Student: The target is a DUF3224 domain-containing protein from Pseudomonadota.

Target sequence: MKHHSKGAFEVKLQPLDAYNRTEGSGLGRMSIDKQFHGELDATSQGEMLHAGNSKGSGGYVAIERVTGTLDGRRGAFSLQHNATMTNGVPYLDIIVVPGSGSGELVGLDGTMKIIIEAGGKHFYEFDYELAQ

Starting minibinder: MKIFIVKNETMDAKEVKERYKDELLNDPRGEDQLVAVVKKEVIDVFLLTVELEAKKLYTASKKVVRTKGELASLLLATAMVEGGKNPEFIVE

A model of the two together, with the target as the first chain:
């Protein structure tokens, strides 16, 4: 059965020292911390790698571990991000890391969309299935 | 948070703040504004509206960012995650 869950979240980023400092590379990394509200009531911690330039093009990848309650089911799962910006035009794909569900969320599979409204407010829409 | 990057080889941060005062103060969101003045050898960062968050970001960026390219990458990734309109990037 397919489910659709939504809510707001807050996100905090912390720049971290990079391993690869090849001149001109623009590589970097950050930690990600989120608080999800609503039908996903959870926190997450994540790792990001990024690269980009001063002309509005670049990208990031990330993995985060989400722990809490999804539609009344307690457990954890991981999300992976693939994001680009091409001359200011964004693209973002977020999926559940295969096999990452635990607790009552074993067999979780899905995709997440992020909506950012004026004023910087963040919302998610999570489309998922539980295969048990 | 709104992030402005100003490339300027001749003005210091005080001069940039005064020259672009009206543009910077007219942010309709009223949120933190981080202004980075990028010079040849020095990155100066200041906050025009709320000092605490800008100082935290600036301190972190100086610790882990050592080049203009690394700063641009950090600011772009931050803008992609934190959202709003695309920030103005004036970094070369």

Tutor: All the structures and outcomes we discuss are computed predictions, untested by experiment.

Student: Is there any binding benefit from p.Ser73Val/p.Phe89Tyr?

Tutor: None, the pair is a predicted liability. Binder Ser73, in helix 2, hydrogen-bonds to target His50 and the backbone of Gly26 and Gly52, while binder Phe89, in strand 5, rests against target Ser54. The variant cannot be placed reliably. Valine lacks serine's hydroxyl, a plausible cause, but the tyrosine may contribute. The starting design remains the incumbent.

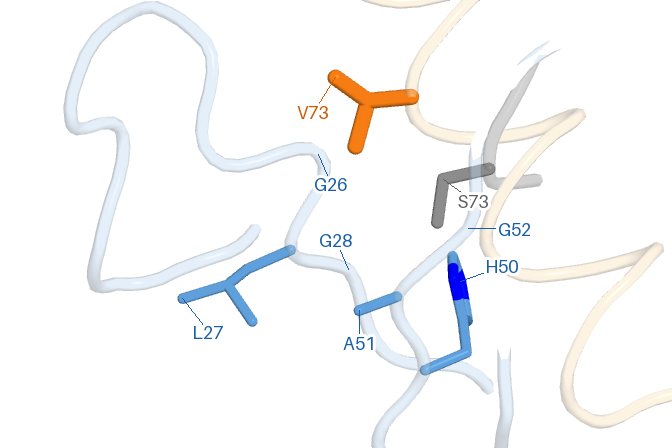
Binder p.Ser73Val is overlaid on the earlier pose, with the old side chain gray, the new one orange and target residues, including Gly26, His50 and Gly52, blue. These views use one predicted model apiece and draw its polar contacts as dashes; the text goes by what most predictions agree on, which may be fewer bonds.

Student: If the p.Glu70Gln variant were made, would it lose grip on the target?

Tutor: Yes, its grip is expected to loosen. Binder Glu70, in helix 2, forms a salt bridge with target Arg21. Glutamine is similar in size but neutral, so the charge probably matters, though the variant has no dependable pose to inspect.

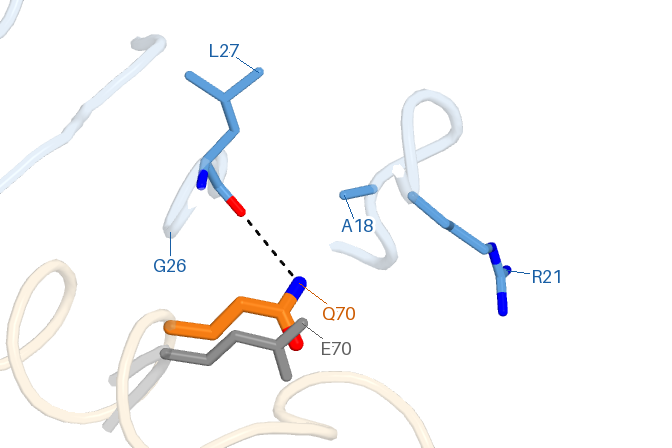
Binder p.Glu70Gln is shown with target Ala18, Arg21, Gly26 and Leu27.

Student: Is the p.Asp27Asn/p.Glu41Asp variant going to bind the target worse?

Tutor: No, it is predicted to bind better. Neither loop position touches the target steadily, before or after. Elsewhere, binder Asp32 gains a salt bridge with target Lys12 and binder Leu47 meets target Gln14, while binder Leu76 loses target Gly52. The effect seems indirect, and neither substitution can be credited alone. Both carry forward in the new incumbent.

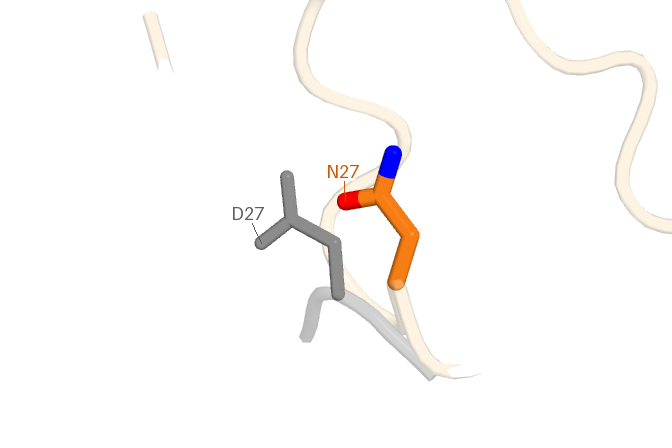
Binder p.Asp27Asn is shown with the old binder overlaid on the new pose and no target residue near enough to draw.

Student: Does p.Leu76Ile raise, lower or preserve binding?

Tutor: It roughly preserves predicted binding. Binder Leu76, in helix 2, lies against target Gly56, Ser57 and Gly58. Isoleucine, equally large and hydrophobic, covers that stretch and also reaches target Met85, while binder Ala72 picks up target Asn53. The additions bring no clear benefit, so the incumbent keeps leucine.

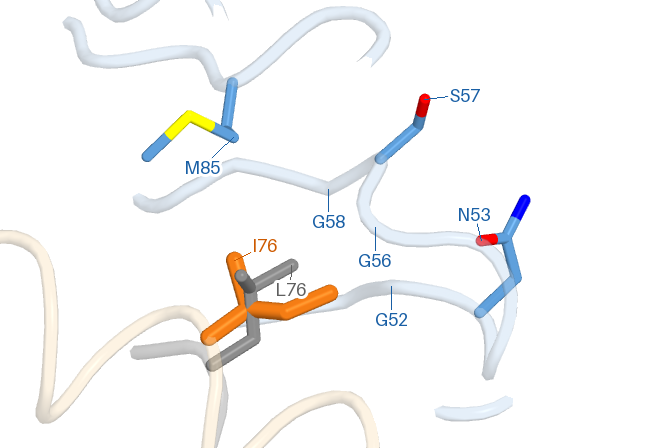
Binder p.Leu76Ile is shown with target Gly56, Ser57, Gly58 and Met85.

Student: Any binding benefit from p.Met80Gly/p.Glu82Asp?

Tutor: None, it is a large predicted liability. In binder helix 2, Met80 nestles against target Tyr60, Ala83, Thr84 and Met85, and binder Glu82 touches target Leu13. No trustworthy pose emerges for the variant. Glycine removes a hydrophobic side chain, aspartate has less reach than glutamate, and both suit helices less well, so either could be responsible.

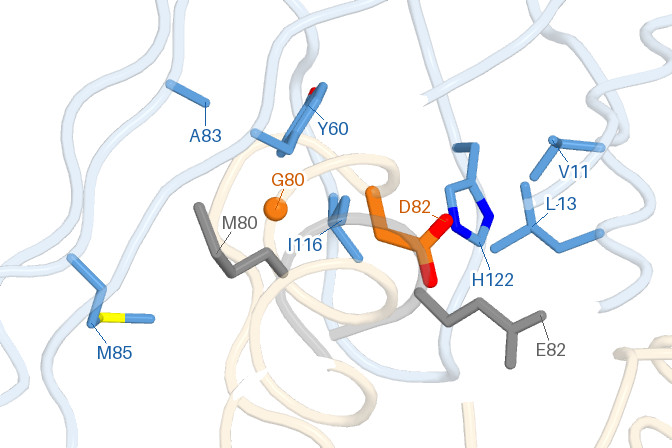
Binder p.Met80Gly/p.Glu82Asp is shown with target Leu13, Tyr60, Ala83 and Met85.

Student: Would a p.Leu76Val variant lose grip?

Tutor: No, its modelled grip stays about the same. Valine covers target Gly56, Ser57 and Gly58 as leucine does, and binder Ala72 again gains target Asn53. A somewhat smaller hydrophobic side chain apparently suffices on this glycine-rich surface. The incumbent is unchanged.

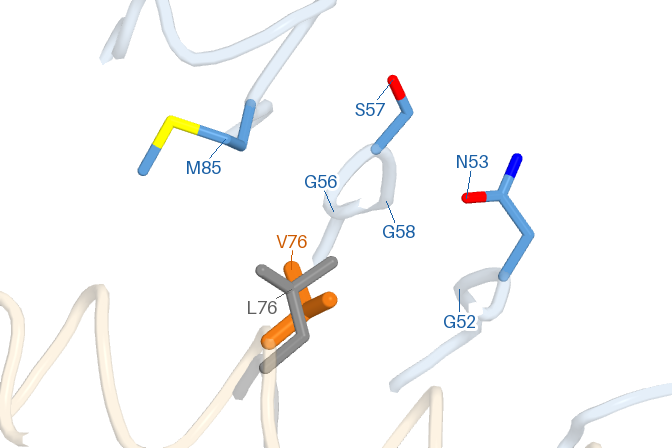
Binder p.Leu76Val is shown with target Asn53, Gly56, Ser57 and Gly58.

Student: Is p.Leu74Trp going to make binding worse?

Tutor: Yes, far worse in the prediction. Binder Leu74, in helix 2, fits against target Pro15, Met30 and His50. With tryptophan, the binder's placement is uncertain. Both side chains are hydrophobic, so the likely problem is that the large, rigid indole cannot fit where leucine does.

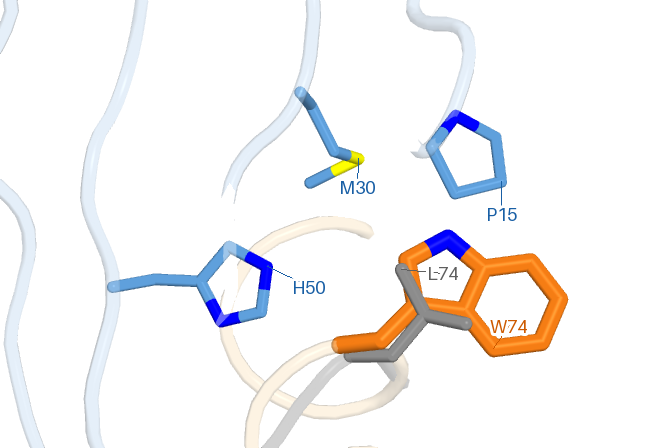
Binder p.Leu74Trp is shown with target Pro15, Met30 and His50.

Student: Tell me whether p.Met1Val/p.Met80Trp raises, lowers or preserves binding.

Tutor: It lowers predicted binding sharply. Binder Met1, in strand 1, touches target Leu13, and binder Met80 occupies the patch around target Tyr60 and Met85. The new contacts cannot be assigned with confidence. Tryptophan may crowd a site to which flexible methionine adapts, but this design does not separate that from the valine's effect.

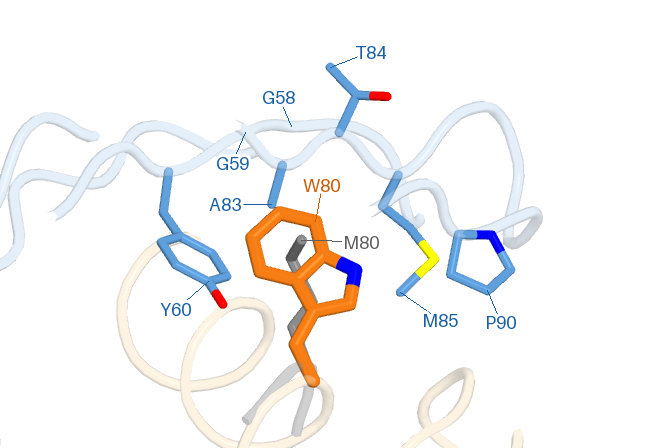
Binder p.Met80Trp is shown with target Tyr60, Ala83, Thr84 and Met85.

Student: Does p.Lys63Glu bring any binding benefit?

Tutor: No benefit and no harm is predicted. Binder Lys63, in a loop, only grazes target Asp17, while the glutamate version makes a backbone hydrogen bond with target Arg21. Since reversing the charge changes so little, this side chain is probably peripheral. The incumbent keeps lysine.

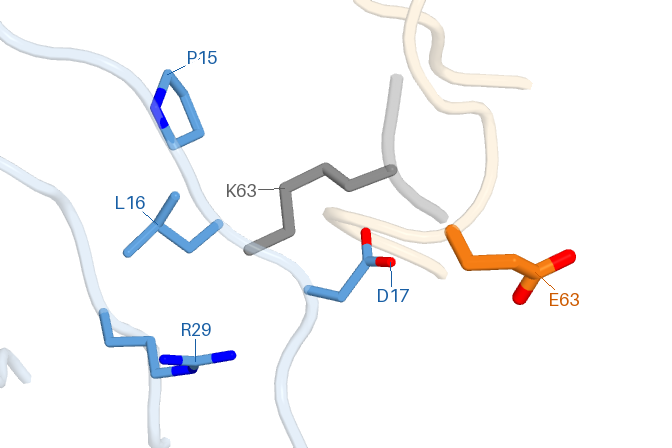
Binder p.Lys63Glu is shown with target Pro15, Leu16, Asp17 and Arg29.

Student: If p.Leu34Arg/p.Leu76Ala were made, would it lose grip?

Tutor: Yes, its computed grip loosens. Binder Leu34, in strand 2, contacts target Pro15, and binder Leu76 covers target Gly56 through Gly58. The variant has no convincing bound arrangement. Arginine brings charge to a nonpolar contact, and alanine may be too short where valine suffices. Either could explain the loss.

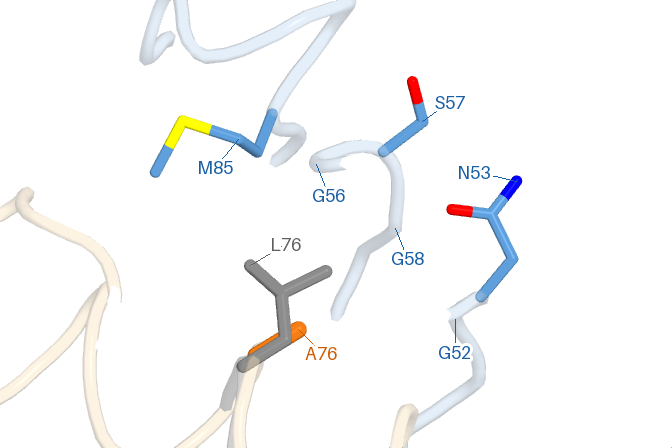
Binder p.Leu76Ala is shown with target Gly56, Ser57 and Gly58.

Student: Is the p.Met80Ala variant going to bind worse?

Tutor: Yes, it is predicted to bind far worse, and here position 80 changes alone. There is no reliable pose, but a methyl group could hardly replace methionine's packing against target Tyr60, Ala83, Thr84 and Met85. Because alanine suits helices, lost packing is a likelier cause than a weakened helix. That also fits the earlier glycine design.

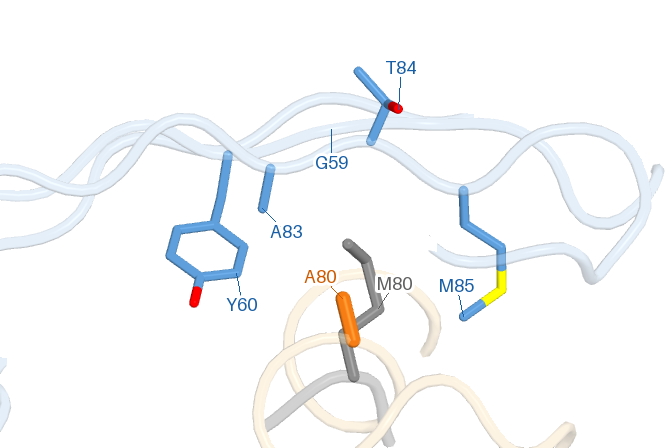
Binder p.Met80Ala is shown with target Tyr60, Ala83, Thr84 and Met85.

Student: Does p.Val81Phe raise, lower or preserve binding?

Tutor: It raises predicted binding greatly and joins the incumbent. Binder Val81, in helix 2, contacts target Val11, Leu13 and Tyr60, with a backbone hydrogen bond to target His122. Phenylalanine keeps these and reaches target Ile32 and Met48, suggesting that it fills a hydrophobic pocket more completely.

The pose also shifts. Binder Asp32 trades its salt bridge with target Lys12 for contact with target Ala118 and hydrogen bonds to the backbone of Gly119 and Gly120, and binder Leu47 leaves target Gln14. The gain may therefore involve more than the pocket.

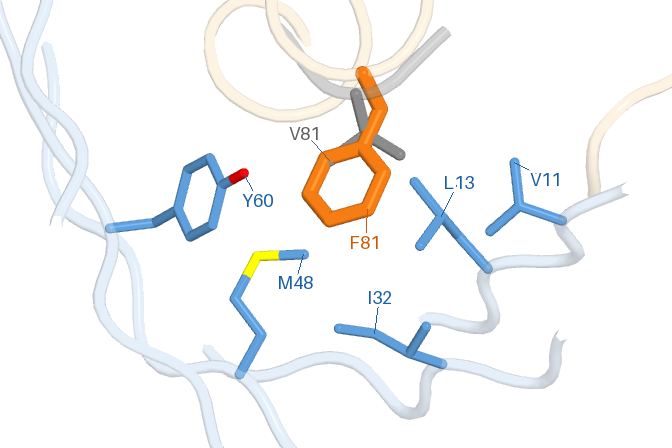
Binder p.Val81Phe is shown with target Val11, Leu13, Ile32, Met48 and Tyr60.

Student: Any binding benefit from p.Arg66Met/p.Glu70Tyr?

Tutor: None, it is a severe predicted liability. Binder Arg66, in a loop, lies against target Arg21 despite their like charges. Methionine removes that repulsion but makes no lasting contact. Binder Tyr70 touches target Gly28 and His50 in place of glutamate's salt bridge. Binder Leu76 also gains target Gly58, while binder Val64 loses target Asp17. The missing salt bridge is a likely cause, given p.Glu70Gln, though both substitutions may contribute.

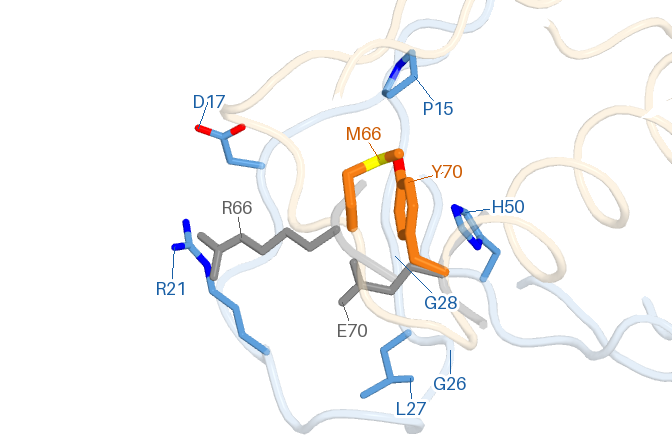
Binder p.Arg66Met/p.Glu70Tyr is shown with target Asp17, Arg21, Gly28 and His50.

Student: Would p.Val50Thr/p.Phe81Val lose grip on the target?

Tutor: No, its expected grip stays about the same. Binder Val50, in a loop, rests on target Ala118, whereas threonine only brushes target Ala118 and Gly119. Restoring binder Val81 gives up target Ile32 and Met48. The contacts do not explain why this costs so little. Threonine might compensate, or the shifted pose might persist, so pocket filling is an uncertain explanation for the earlier gain. The incumbent keeps Val50 and Phe81.

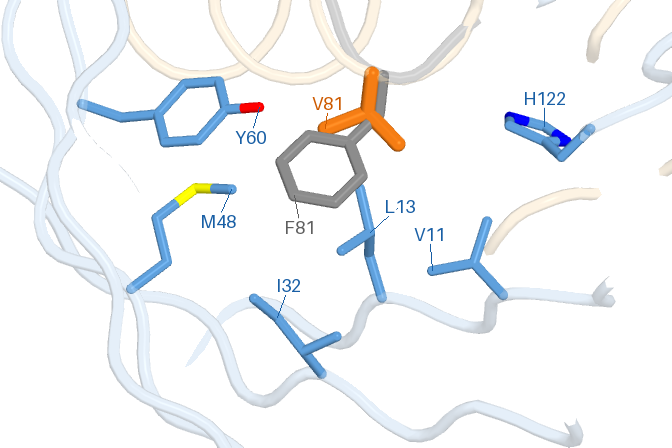
Binder p.Phe81Val is shown with target Val11, Leu13, Ile32, Met48 and Tyr60.

Student: Is p.Arg66Gln/p.Gly69Leu going to bind worse?

Tutor: Yes, far worse as modelled. Binder Gln66 still touches target Arg21, without the like charge. Binder Gly69, in helix 2, skims target Gly26 and Gly52, while leucine presses on target Gly24 and Gly26. The pose moves: binder Met1 gains target Pro15 and binder Phe81 gains target Lys34 and His81, but binder Asp32 loses its hold on target Ala118 through Gly120. Leucine's bulk may displace the binder, although its effect is not isolated.

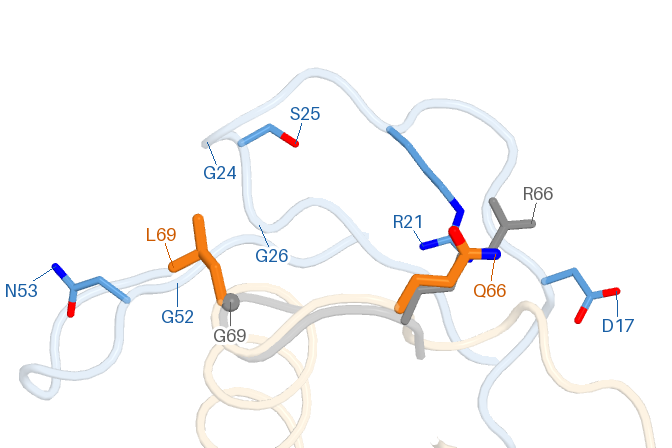
Binder p.Arg66Gln/p.Gly69Leu is shown with target Arg21, Gly24, Gly26 and Gly52.

Student: Tell me whether p.Leu57Val/p.Leu76Pro raises, lowers or preserves binding.

Tutor: It lowers predicted binding steeply. Binder Leu57, in strand 4, has only a glancing contact with target Leu13, while binder Leu76 now lies on target Gly52, Gly56 and Ser57. The variant's pose is unresolved. Proline lacks the backbone amide hydrogen that a helix uses and may distort helix 2, but a contribution from the valine cannot be excluded.

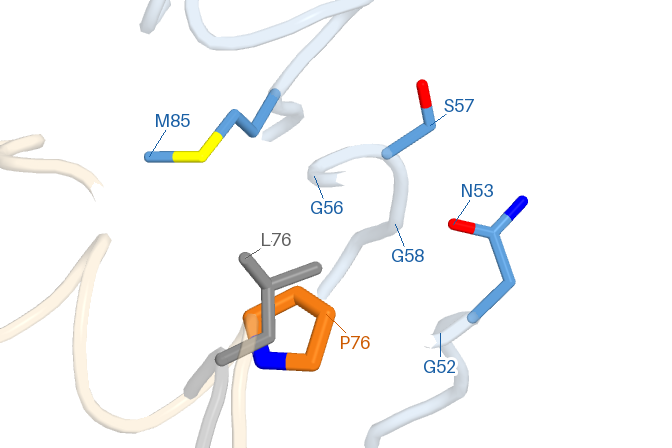
Binder p.Leu76Pro is shown with target Gly52, Gly56 and Ser57.

Student: Which design comes out best overall?

Tutor: The incumbent carrying p.Asp27Asn/p.Glu41Asp/p.Val81Phe. It is predicted to bind far better than the start, with a confidently modelled interface.

Its sequence is: MKIFIVKNETMDAKEVKERYKDELLNNPRGEDQLVAVVKKDVIDVFLLTVELEAKKLYTASKKVVRTKGELASLLLATAMFEGGKNPEFIVE

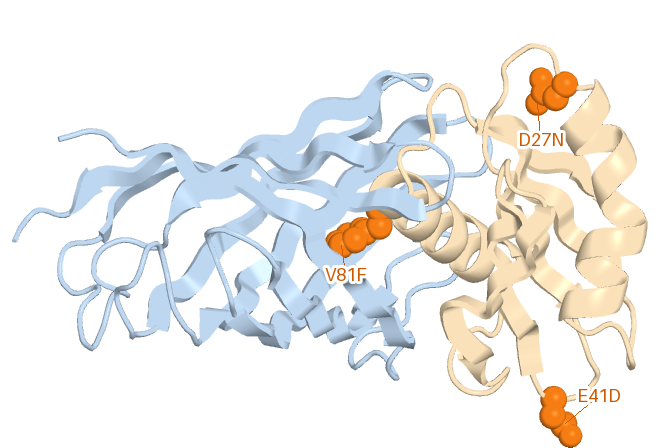
The whole final complex shows the target in pale blue and the binder in pale orange, with side chains that differ from the start as orange spheres.

Student: What does this target want from a binder?

Tutor: The predictions favor an interface built around binder helix 2, with hydrophobic side chains sized to their sites. They favor methionine at 80, against target Tyr60 and Met85, and leucine at 74, against target Pro15 and Met30. Binder position 76 accepts leucine, isoleucine or valine. Phenylalanine is favored at 81, reaching target Ile32 and Met48, although valine does about as well alongside binder Thr50.

Among polar contacts, they favor binder Glu70 opposite target Arg21 and, less certainly, binder Ser73 for hydrogen bonds to target His50 and the nearby backbone. Binder Asn27 and Asp41 are favored as a pair, without steady contacts of their own.

The predictions argue most directly against removing the binder's charge at 70, putting tryptophan at 74 or shrinking 80 to alanine. Paired substitutions also suggest avoiding bulk at 69, alanine or proline at 76, and glycine or tryptophan at 80.